Substitutions in an antibody against a BON domain protein

The target is a BON domain-containing protein from Burkholderiaceae: MAGAHAQMAGSDAEPTTAVSGTADKKALKAANRKFQKTVMRSLSQTRGLDASNILVVARGAVVTLAGSVPKAEQVELAVSTARAVSGVSEVRNDLTIRPEGL

The starting antibody Fv, numbered sequentially along its heavy (H:) and light (L:) chains, with target residues left unprefixed, is: VH: QVQLQQSGPRLVRPSQTLSLTCAISGDSITRIGAEWSWIRQSPSRGLEWLGRTNYQSRWHNDYAVSVKSRITVNPDTSRNQFTLQLNSVTPEDTALYYCARDLKPISSGSTNGTHYWGQGTLVTVSS VL: QSALTQPASVSGSPGQSITISCTGTSSNIGFGFPVNWYQQHPDKAPKVLLYEGSKRASGVSSRFSGSKSGNTASLTISGLQAEDQADYHCSSITIGGTVVFGGGTKLTVL

Computed backbone of the complex, before any changes:
């Protein structure tokens, strides 16, 4: 579920010391999710890449690509596309090749 | 050594398209890790990044939200240059325009880490 | 308002050290995106001093150093000299892939 409504309801009401630390962690988690979506959008817009089974995980500027693509040439295309996204410092490749039709 | 040579008109009428060119010498526009940007500067807005193009397997573009509906940054590999087109200009687009190369961080860090800016083109939007 | 906040002006005497701050959010500096610092003398293009927060560009004196804590990056200039009198700008990348600048800081050397 989108966390936008939970952000409004939860983080500002918590205890003073926990609220500060919790708000910072919540803000960073929200930022990671937004960055993951930015990377995923770039993959989805890339001609010749079937991104439907790719999972993007971001921890700050370090991005991991997991899941699968149907052809070997798409592994390199996915990695190079992710690396081209502004702000990405490193791409970790955990993709596997899974031909269509299993 | 890399040099960025700017060219284009200095006076543009309101509602027209502002068009500037940045010619690259000493580097290739397709250099992996390089990002080719346009930035402008005005007294009221300071430095304002407008957009970029960069090549990695394909051309990638990103644009500032404030100009996204009006801007295009086009690479030209045959002439080793890139252009700015800003449509429907108003007097608020009056500024000193710069092109720039920024080198994208790479985990190895092995390339020349220098960043280059053109010397700027003052564009006045006025009837 | 600039997306990154810098003090409008800073002053110091020759030989002193000064620090210029650049404060953003968890969507740019606080996310871990690189910060660049630029020096701009009157009627000149900006010149990159530091990139990736603390790496000096070619030919830049070791008197210029950078650091970052949380959402704030800092440029420190030690041993101030008259030629350091200039405008100083910071920039960073945002989650959306755009670049944002600070409003700039005018450094006066008295």
């Amino acid at each position: 579920m989108a966390g936008a409504h939970a952000q409004m309801a939860g983080s500002d009401a918590e205890p003073t010391t926990a609220v500060s630390g919790t708000a910072d962690k919540k803000a960073l988690k929200a930022a990671n999710r937004k960055f993951q979506k930015t990377v995923m959008r770039s993959l989805s817009q890339t001609r010749g890449l079937d991104a439907s089974n790719i999972l993007v995980v971001a921890r700050g500027a370090v991005v991991t690509l997991a899941g699968s693509v149907p052809k070997a040439e798409q592994v390199e295309l996915a990695v190079s596309t992710a690396r081209a996204v502004s702000g990405v410092s490193e791409v970790r490749n955990d993709l596997t090749i899974r031909p269509e039709g299993l | 050594q890399v040099q960025l040579q700017q060219s284009g008109p200095r006076l543009v009428r309101p509602s027209q398209t502002l068009s500037l060119t940045c010619a690259i010498s000493g580097d290739s526009i397709t250099r992996i890790g390089a990002e080719w940007s346009w930035i402008r500067q005005s007294p009221s807005r300071g430095l304002e990044w407008l957009g970029r193009t960069n090549y990695q397997s394909r051309w990638h573009n990103d644009y500032a939200v404030s100009v996204k509906s009006r801007i295009t940054v086009n690479p030209d590999t045959s002439r080793n240059q890139f252009t700015l087109q800003l449509n429907s200009v108003t007097p608020e687009d009056t500024a000193l325009y710069y092109c720039a190369r920024d080198l994208k961080p790479i985990s190895s860090g092995s390339t020349n880490g220098t960043h280059y800016w053109g010397q700027g083109t003052l564009v006045t939007v006025s009837s | 308002q600039s997306a990154l906040t810098q003090p409008a002006s800073v002053s110091g005497s020759p030989g002193q050290s000064i620090t210029i701050s650049c404060t953003g959010t968890s969507s740019n500096i606080g996310f871990g995106f690189p910060v660049n610092w630029y020096q701009q003398h009157p009627d000149k293009a900006p010149k990159v001093l530091l990139y990736e927060g603390s790496k000096r560009a070619s030919g830049v004196s070791s008197r210029f150093s950078g650091s970052k804590s949380g959402n704030t990056a800092s440029l420190t200039i030690s041993g101030l000299q008259a030629e350091d009198q200039a405008d100083y700008h910071c920039s960073s990348i945002t989650i959306g892939g755009t670049v944002v600048f600070g409003g700039g800081t005018k450094l006066t050397v008295l």

All structures and binding effects here are computed predictions, and experiments might show otherwise.

Does binding weaken with tyrosine in place of L:Phe31 and serine in place of L:Ile93? The phenylalanine rests against Ala31, Asn32, Phe35 and Gly60, the isoleucine against Ser86 and Gly87.

No, predicted binding strengthens greatly, and this mutant becomes the running best. L:Tyr31 keeps the ring's contacts and adds hydrogen bonds to Asn32 and the Gly60 backbone, while L:Ser93 bonds to Ser86 and the Gly87 backbone. Both hydroxyls probably satisfy polar groups that hydrocarbon could only cover.

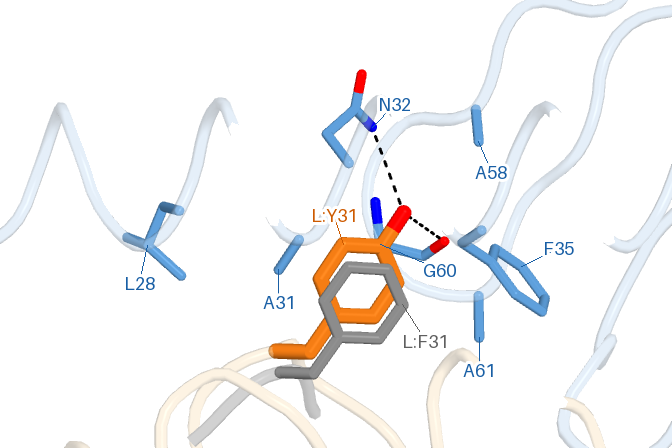
Tyrosine (orange) in place of L:Phe31 (gray), with target residues including Asn32, Phe35 and Gly60 in blue. These views use one predicted model apiece and draw its polar contacts as dashes; the text goes by what most predictions agree on, which may be fewer bonds.

Would you expect affinity to rise or fall with glutamine in place of H:Thr114, which has no steady contact, and phenylalanine in place of L:Tyr31, which bonds to Asn32 and Gly60?

It falls steeply in the prediction. The glutamine makes no lasting contact either, and the phenylalanine still packs but loses both hydrogen bonds, so the missing hydroxyl is the likelier cause.

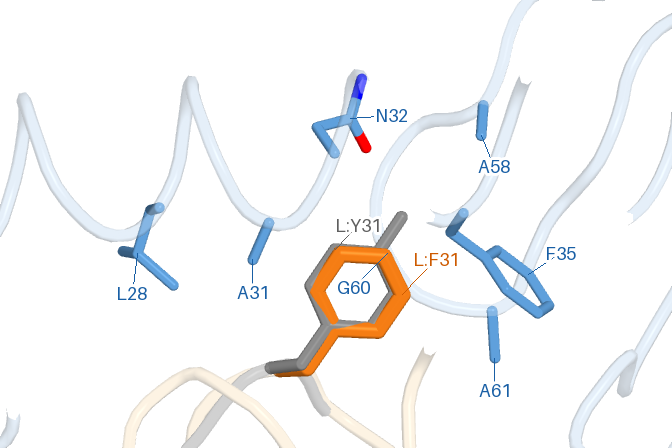
Phenylalanine in place of L:Tyr31, with Asn32, Phe35 and Gly60.

H:Arg52 touches Ser86, and L:Ile95 lies against Ala31, Lys34 and Phe35. True or false: valine in place of H:Arg52 and methionine in place of L:Ile95 loosen binding?

True, modelled binding is much looser. Methionine preserves the isoleucine's contacts, but valine loses Ser86 and the antibody shifts, which suggests that the arginine helped position it.

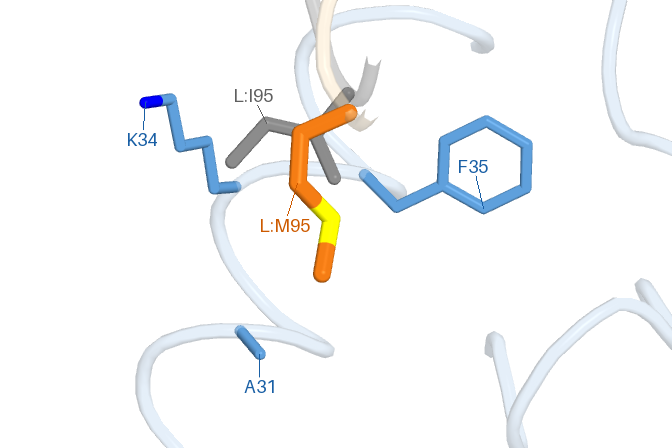
Methionine in place of L:Ile95, with Ala31, Lys34 and Phe35.

How does a mutant with lysine in place of H:Arg52, beside Ser86, and threonine in place of L:Tyr31, against Ala31, Asn32, Phe35 and Gly60, compare with the running best?

Its predicted binding is far behind. Lysine hydrogen-bonds to Ser86, but the pose changes and threonine reaches only Gly60 and the Ala61 backbone. It seems too short to span from that loop to the helix.

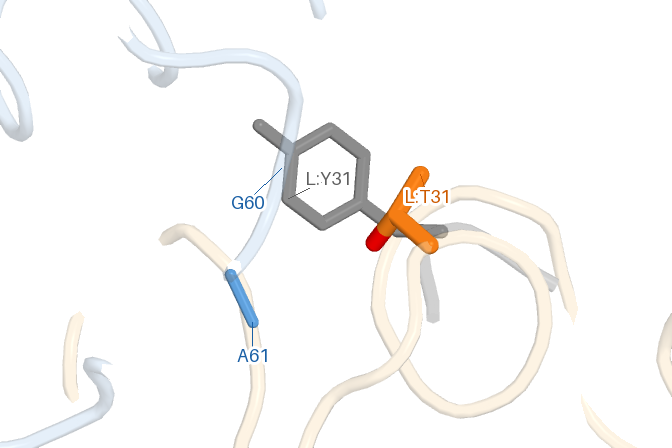
Threonine in place of L:Tyr31, with Gly60 and Ala61, the old binder overlaid on the new pose.

Good or bad for binding: threonine in place of L:Tyr31 again, now with serine in place of H:Arg58, which hydrogen-bonds to Ser42 and Thr46?

Very bad, as computed. Serine bonds to Gln45 instead, threonine again leaves the helix, and the antibody moves. Shortening both side chains plausibly releases two separate holds.

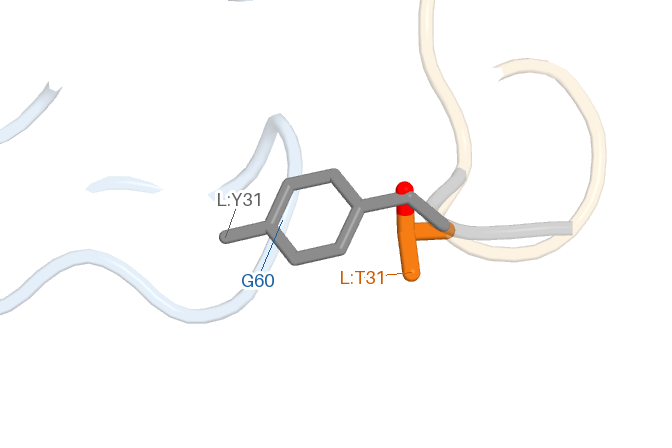
Threonine in place of L:Tyr31, with Gly60, the old binder overlaid on the new pose.

H:Gln56 rests on Ser80 and Ala84, and L:Tyr31 bonds to Asn32 and Gly60. Do histidine in place of H:Gln56 and phenylalanine in place of L:Tyr31 weaken binding?

Yes, the predicted loss is large. Histidine gains hydrogen bonds to Thr81, but these apparently cannot make up for the tyrosine's bonds and the heavy-chain contacts lost elsewhere.

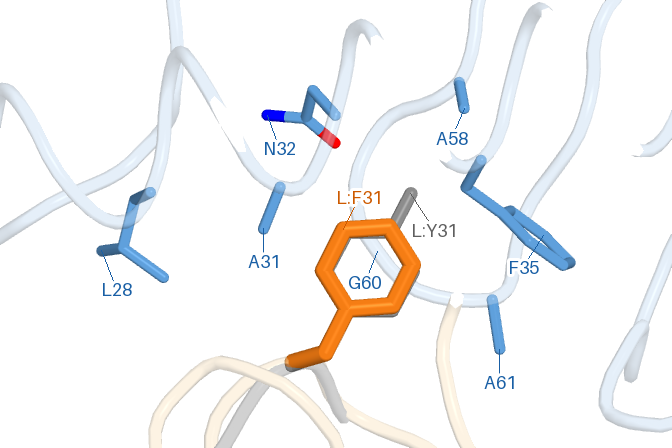
Phenylalanine in place of L:Tyr31, with Ala31, Asn32 and Gly60.

L:Ser26 touches Ala27 and Leu28, L:Phe33 touches Phe35 and Gly87, and L:Ile95 also meets Phe35. Which way does affinity go with isoleucine in place of L:Ser26, lysine in place of L:Phe33 and methionine in place of L:Ile95?

Sharply down, in the model. The pose shifts, isoleucine keeps only Leu28, lysine merely grazes the target, and methionine lies on Ala31 and Asn32. The likely cost is lost hydrophobic packing around Phe35, which a charged side chain suits poorly.

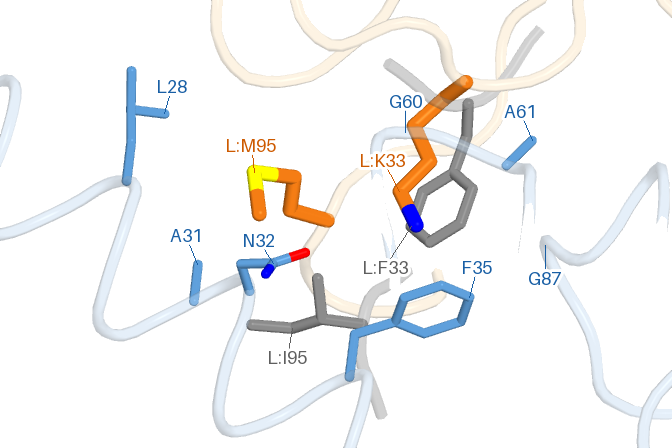
Methionine in place of L:Ile95 and lysine in place of L:Phe33, with Ala31, Phe35 and Gly87.

True or false: binding loosens with methionine in place of H:His60, which touches Thr81 and Ala84, and serine in place of L:Ile95, which touches Ala31, Lys34 and Phe35?

False; predicted binding is roughly equal, and the running best stays. Methionine moves over to Gln45 and Thr46. Serine keeps the isoleucine's contacts, including a hydrogen bond from its backbone to Thr38, so bulk may be unnecessary here.

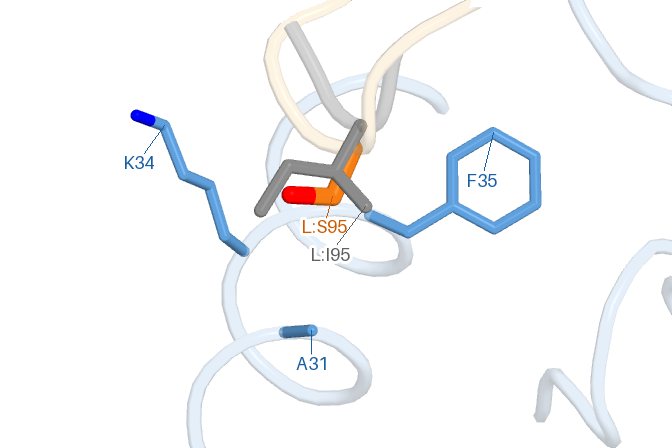
Serine in place of L:Ile95, with Ala31, Lys34 and Phe35.

H:Asn54 grazes Ala84, H:Arg58 bonds to Ser42 and Thr46, and H:His60 rests on Thr81 and Ala84. How does a mutant with arginine in place of H:Asn54, proline in place of H:Arg58 and glutamine in place of H:His60 stack up?

It comes out ahead in predicted binding and becomes the running best. Proline hardly touches the target, but H:Gln60 takes over the bonds to Ser42 and Thr46, while H:Arg54 bonds to Ser42 and lies against Ala84. The backbones of H:Ser57 and Arg47 also pair. This rearranged polar network may fit better, though no single substitution can be credited.

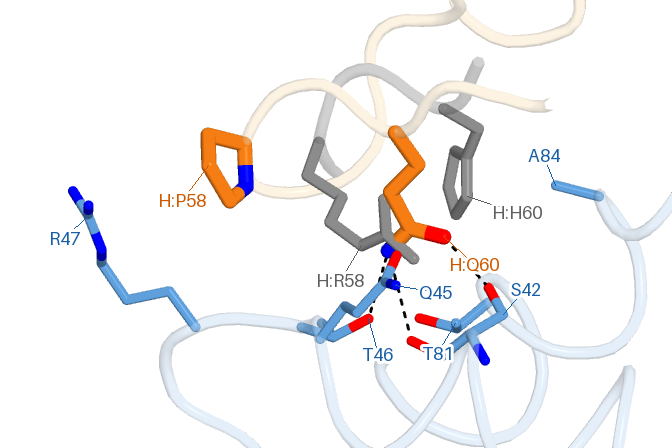
Glutamine in place of H:His60 and proline in place of H:Arg58, with Ser42, Thr46 and Arg47.

Is it good or bad to put valine in place of L:Gly32, which brushes Ala61, and valine in place of L:Thr94, which has no steady contact?

Bad, by a wide predicted margin. L:Val32 gains contact with Gly60, Ala61 and Gly87, and L:Val94 stays clear. However, L:Phe33 loses Ala61 and the Thr38 bond passes from L:Ile95 to L:Gly96, hinting that the loops are disturbed.

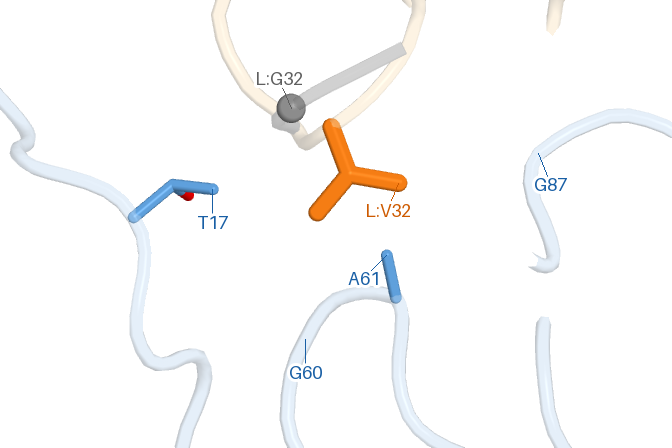
Valine in place of L:Gly32, with Gly60, Ala61 and Gly87.

H:Arg54 contacts Ser42 and Ala84, L:Gly32 brushes Ala61, and L:Ile95 lies along the helix at Phe35. Do lysine in place of H:Arg54, aspartate in place of L:Gly32 and proline in place of L:Ile95 weaken binding?

No, modelled binding looks about the same, and the substitutions are not kept. Lysine bonds to the Ala84 backbone, aspartate bonds to the Ala61 backbone, and proline retains the isoleucine's contacts. A side chain thus seems tolerable at L:32, perhaps if it offers a polar bond.

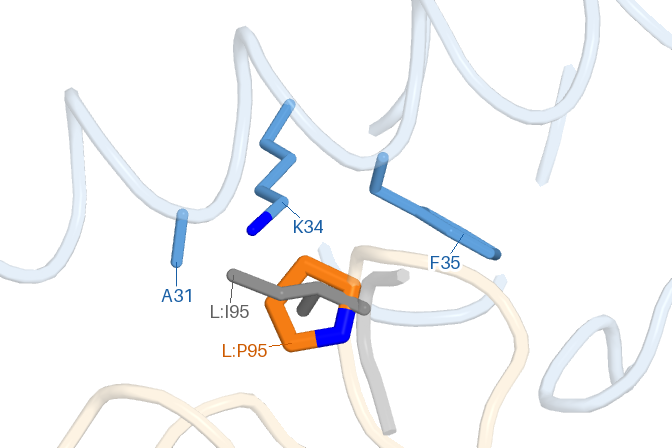
Proline in place of L:Ile95, with Ala31, Lys34 and Phe35.

L:Tyr31 and L:Ile95 both lean on Ala31 and Phe35. In your view, do asparagine in place of L:Tyr31 and leucine in place of L:Ile95 push affinity up or down?

Far down, by prediction. Asparagine touches only Gly60 and leucine only Ala31. The antibody shifts and heavy-chain bonds to Ser42 and Thr46 break, suggesting that the hold on Phe35 helps align the whole interface.

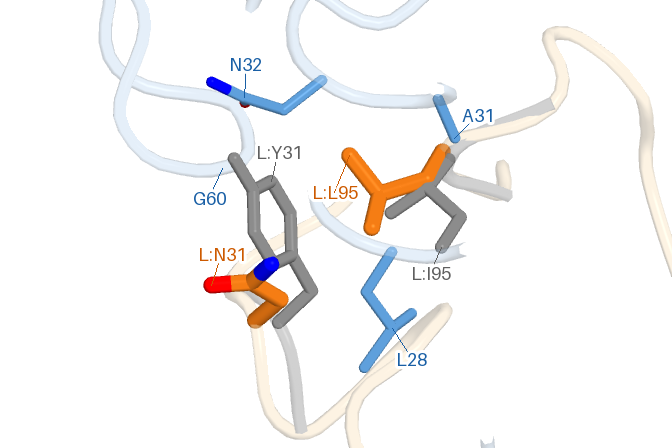
Asparagine in place of L:Tyr31 and leucine in place of L:Ile95, with Ala31, Asn32 and Gly60, the old binder overlaid on the new pose.

True or false: asparagine in place of H:Arg54, which bonds to Ser42, and phenylalanine in place of L:Tyr31, which bonds to Asn32 and Gly60, make a weaker binder?

True, it is predicted to be much weaker. Those hydrogen bonds vanish, asparagine only skims Ala84, and the pose moves. Once more the ring alone appears insufficient, although losing the arginine may contribute.

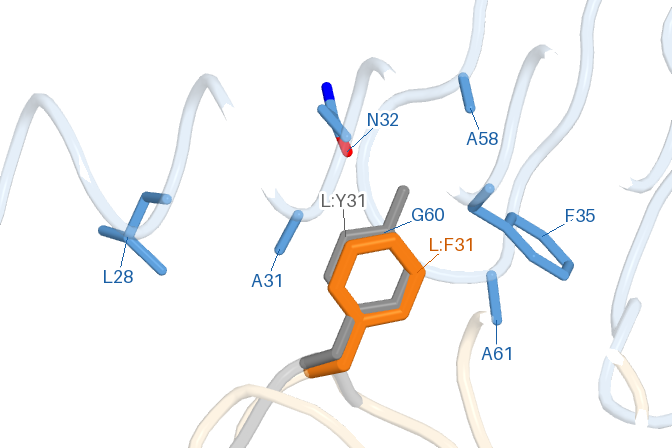
Phenylalanine in place of L:Tyr31, with Leu28, Asn32 and Gly60.

In the running best, L:Ser26 just grazes Ala31 and L:Val99 just grazes Ser86. Where does a mutant with tyrosine in place of L:Ser26 and threonine in place of L:Val99 stand?

Ahead in computed binding, so it becomes the running best. Tyrosine settles against Ala27, while threonine still scarcely meets Ser86. The ring may extend coverage of the helix, though a more polar neighbour for Ser86 could also help.

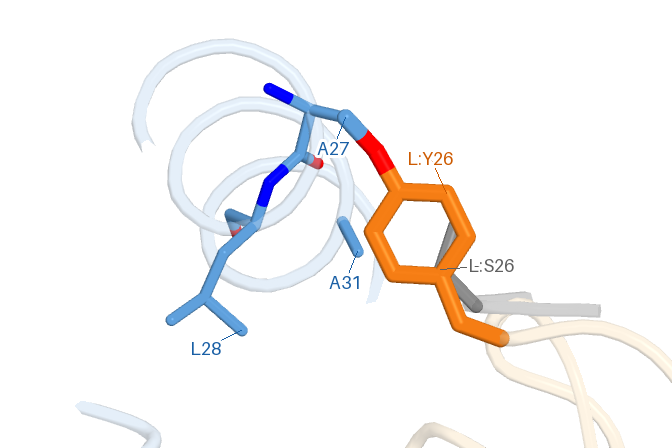
Tyrosine in place of L:Ser26, with Ala27, Leu28 and Ala31.

H:Arg54 now only brushes Ser42, Ala84 and Val85, and H:Ser57 pairs backbones with Arg47. Good or bad: serine in place of H:Arg54 and tyrosine in place of H:Ser57?

Bad for predicted binding. Tyrosine keeps the backbone bond, but serine has no steady contact and H:Gln56 loses its bond to Thr81. Those losses may explain the decline.

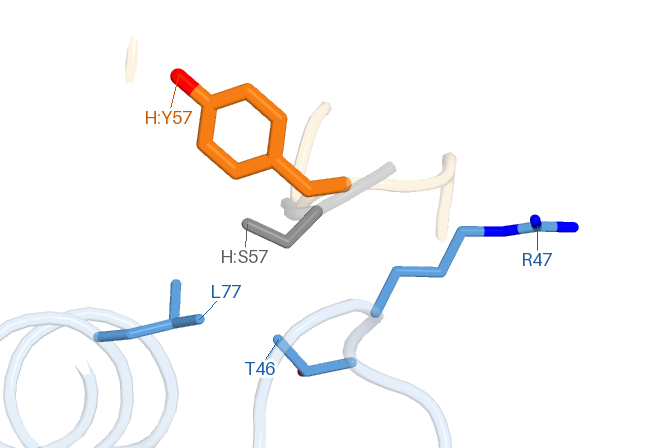
Tyrosine in place of H:Ser57, with Thr46, Arg47 and Leu77.

The best design overall, predicted to bind far better than the start, carries H:Arg54, H:Pro58, H:Gln60, L:Tyr26, L:Tyr31, L:Ser93 and L:Thr99: VH: QVQLQQSGPRLVRPSQTLSLTCAISGDSITRIGAEWSWIRQSPSRGLEWLGRTRYQSPWQNDYAVSVKSRITVNPDTSRNQFTLQLNSVTPEDTALYYCARDLKPISSGSTNGTHYWGQGTLVTVSS VL: QSALTQPASVSGSPGQSITISCTGTYSNIGYGFPVNWYQQHPDKAPKVLLYEGSKRASGVSSRFSGSKSGNTASLTISGLQAEDQADYHCSSSTIGGTTVFGGGTKLTVL

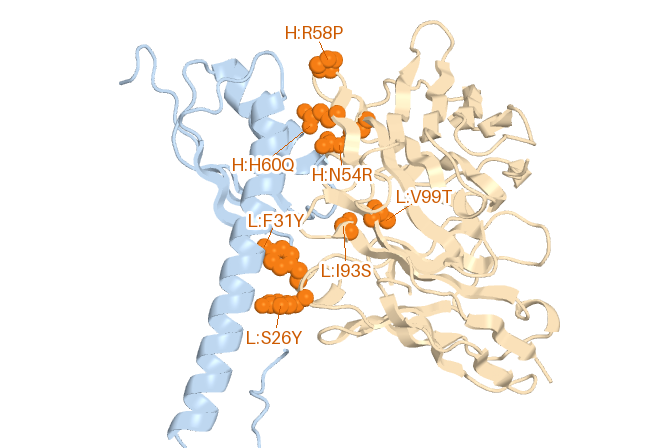
The final complex, with the target pale blue, the binder pale orange and the substituted side chains as orange spheres.

What, then, does this target want? The predictions most consistently favor tyrosine at L:31, with its ring against Phe35 and hydrogen bonds to Asn32 and Gly60. Around it they favor an aromatic ring at L:33, a small hydroxyl at L:93 for Ser86 and Gly87, and possibly a ring at L:26. At L:95, isoleucine, serine and proline all preserve the helix contacts and the backbone bond to Thr38.

On the heavy chain they favor a polar partner for Ser42 and Thr46, such as H:Gln60, and probably a long basic residue at H:54. H:Gln56 adds a hydrogen bond to Thr81, while H:Ser57 and H:Lys104 engage the target's backbone.

They disfavor removing the ring or hydroxyl of L:Tyr31, uncovering Phe35, and perhaps valine at L:32 or H:52. Because every mutant combines substitutions, each of these preferences remains an inference.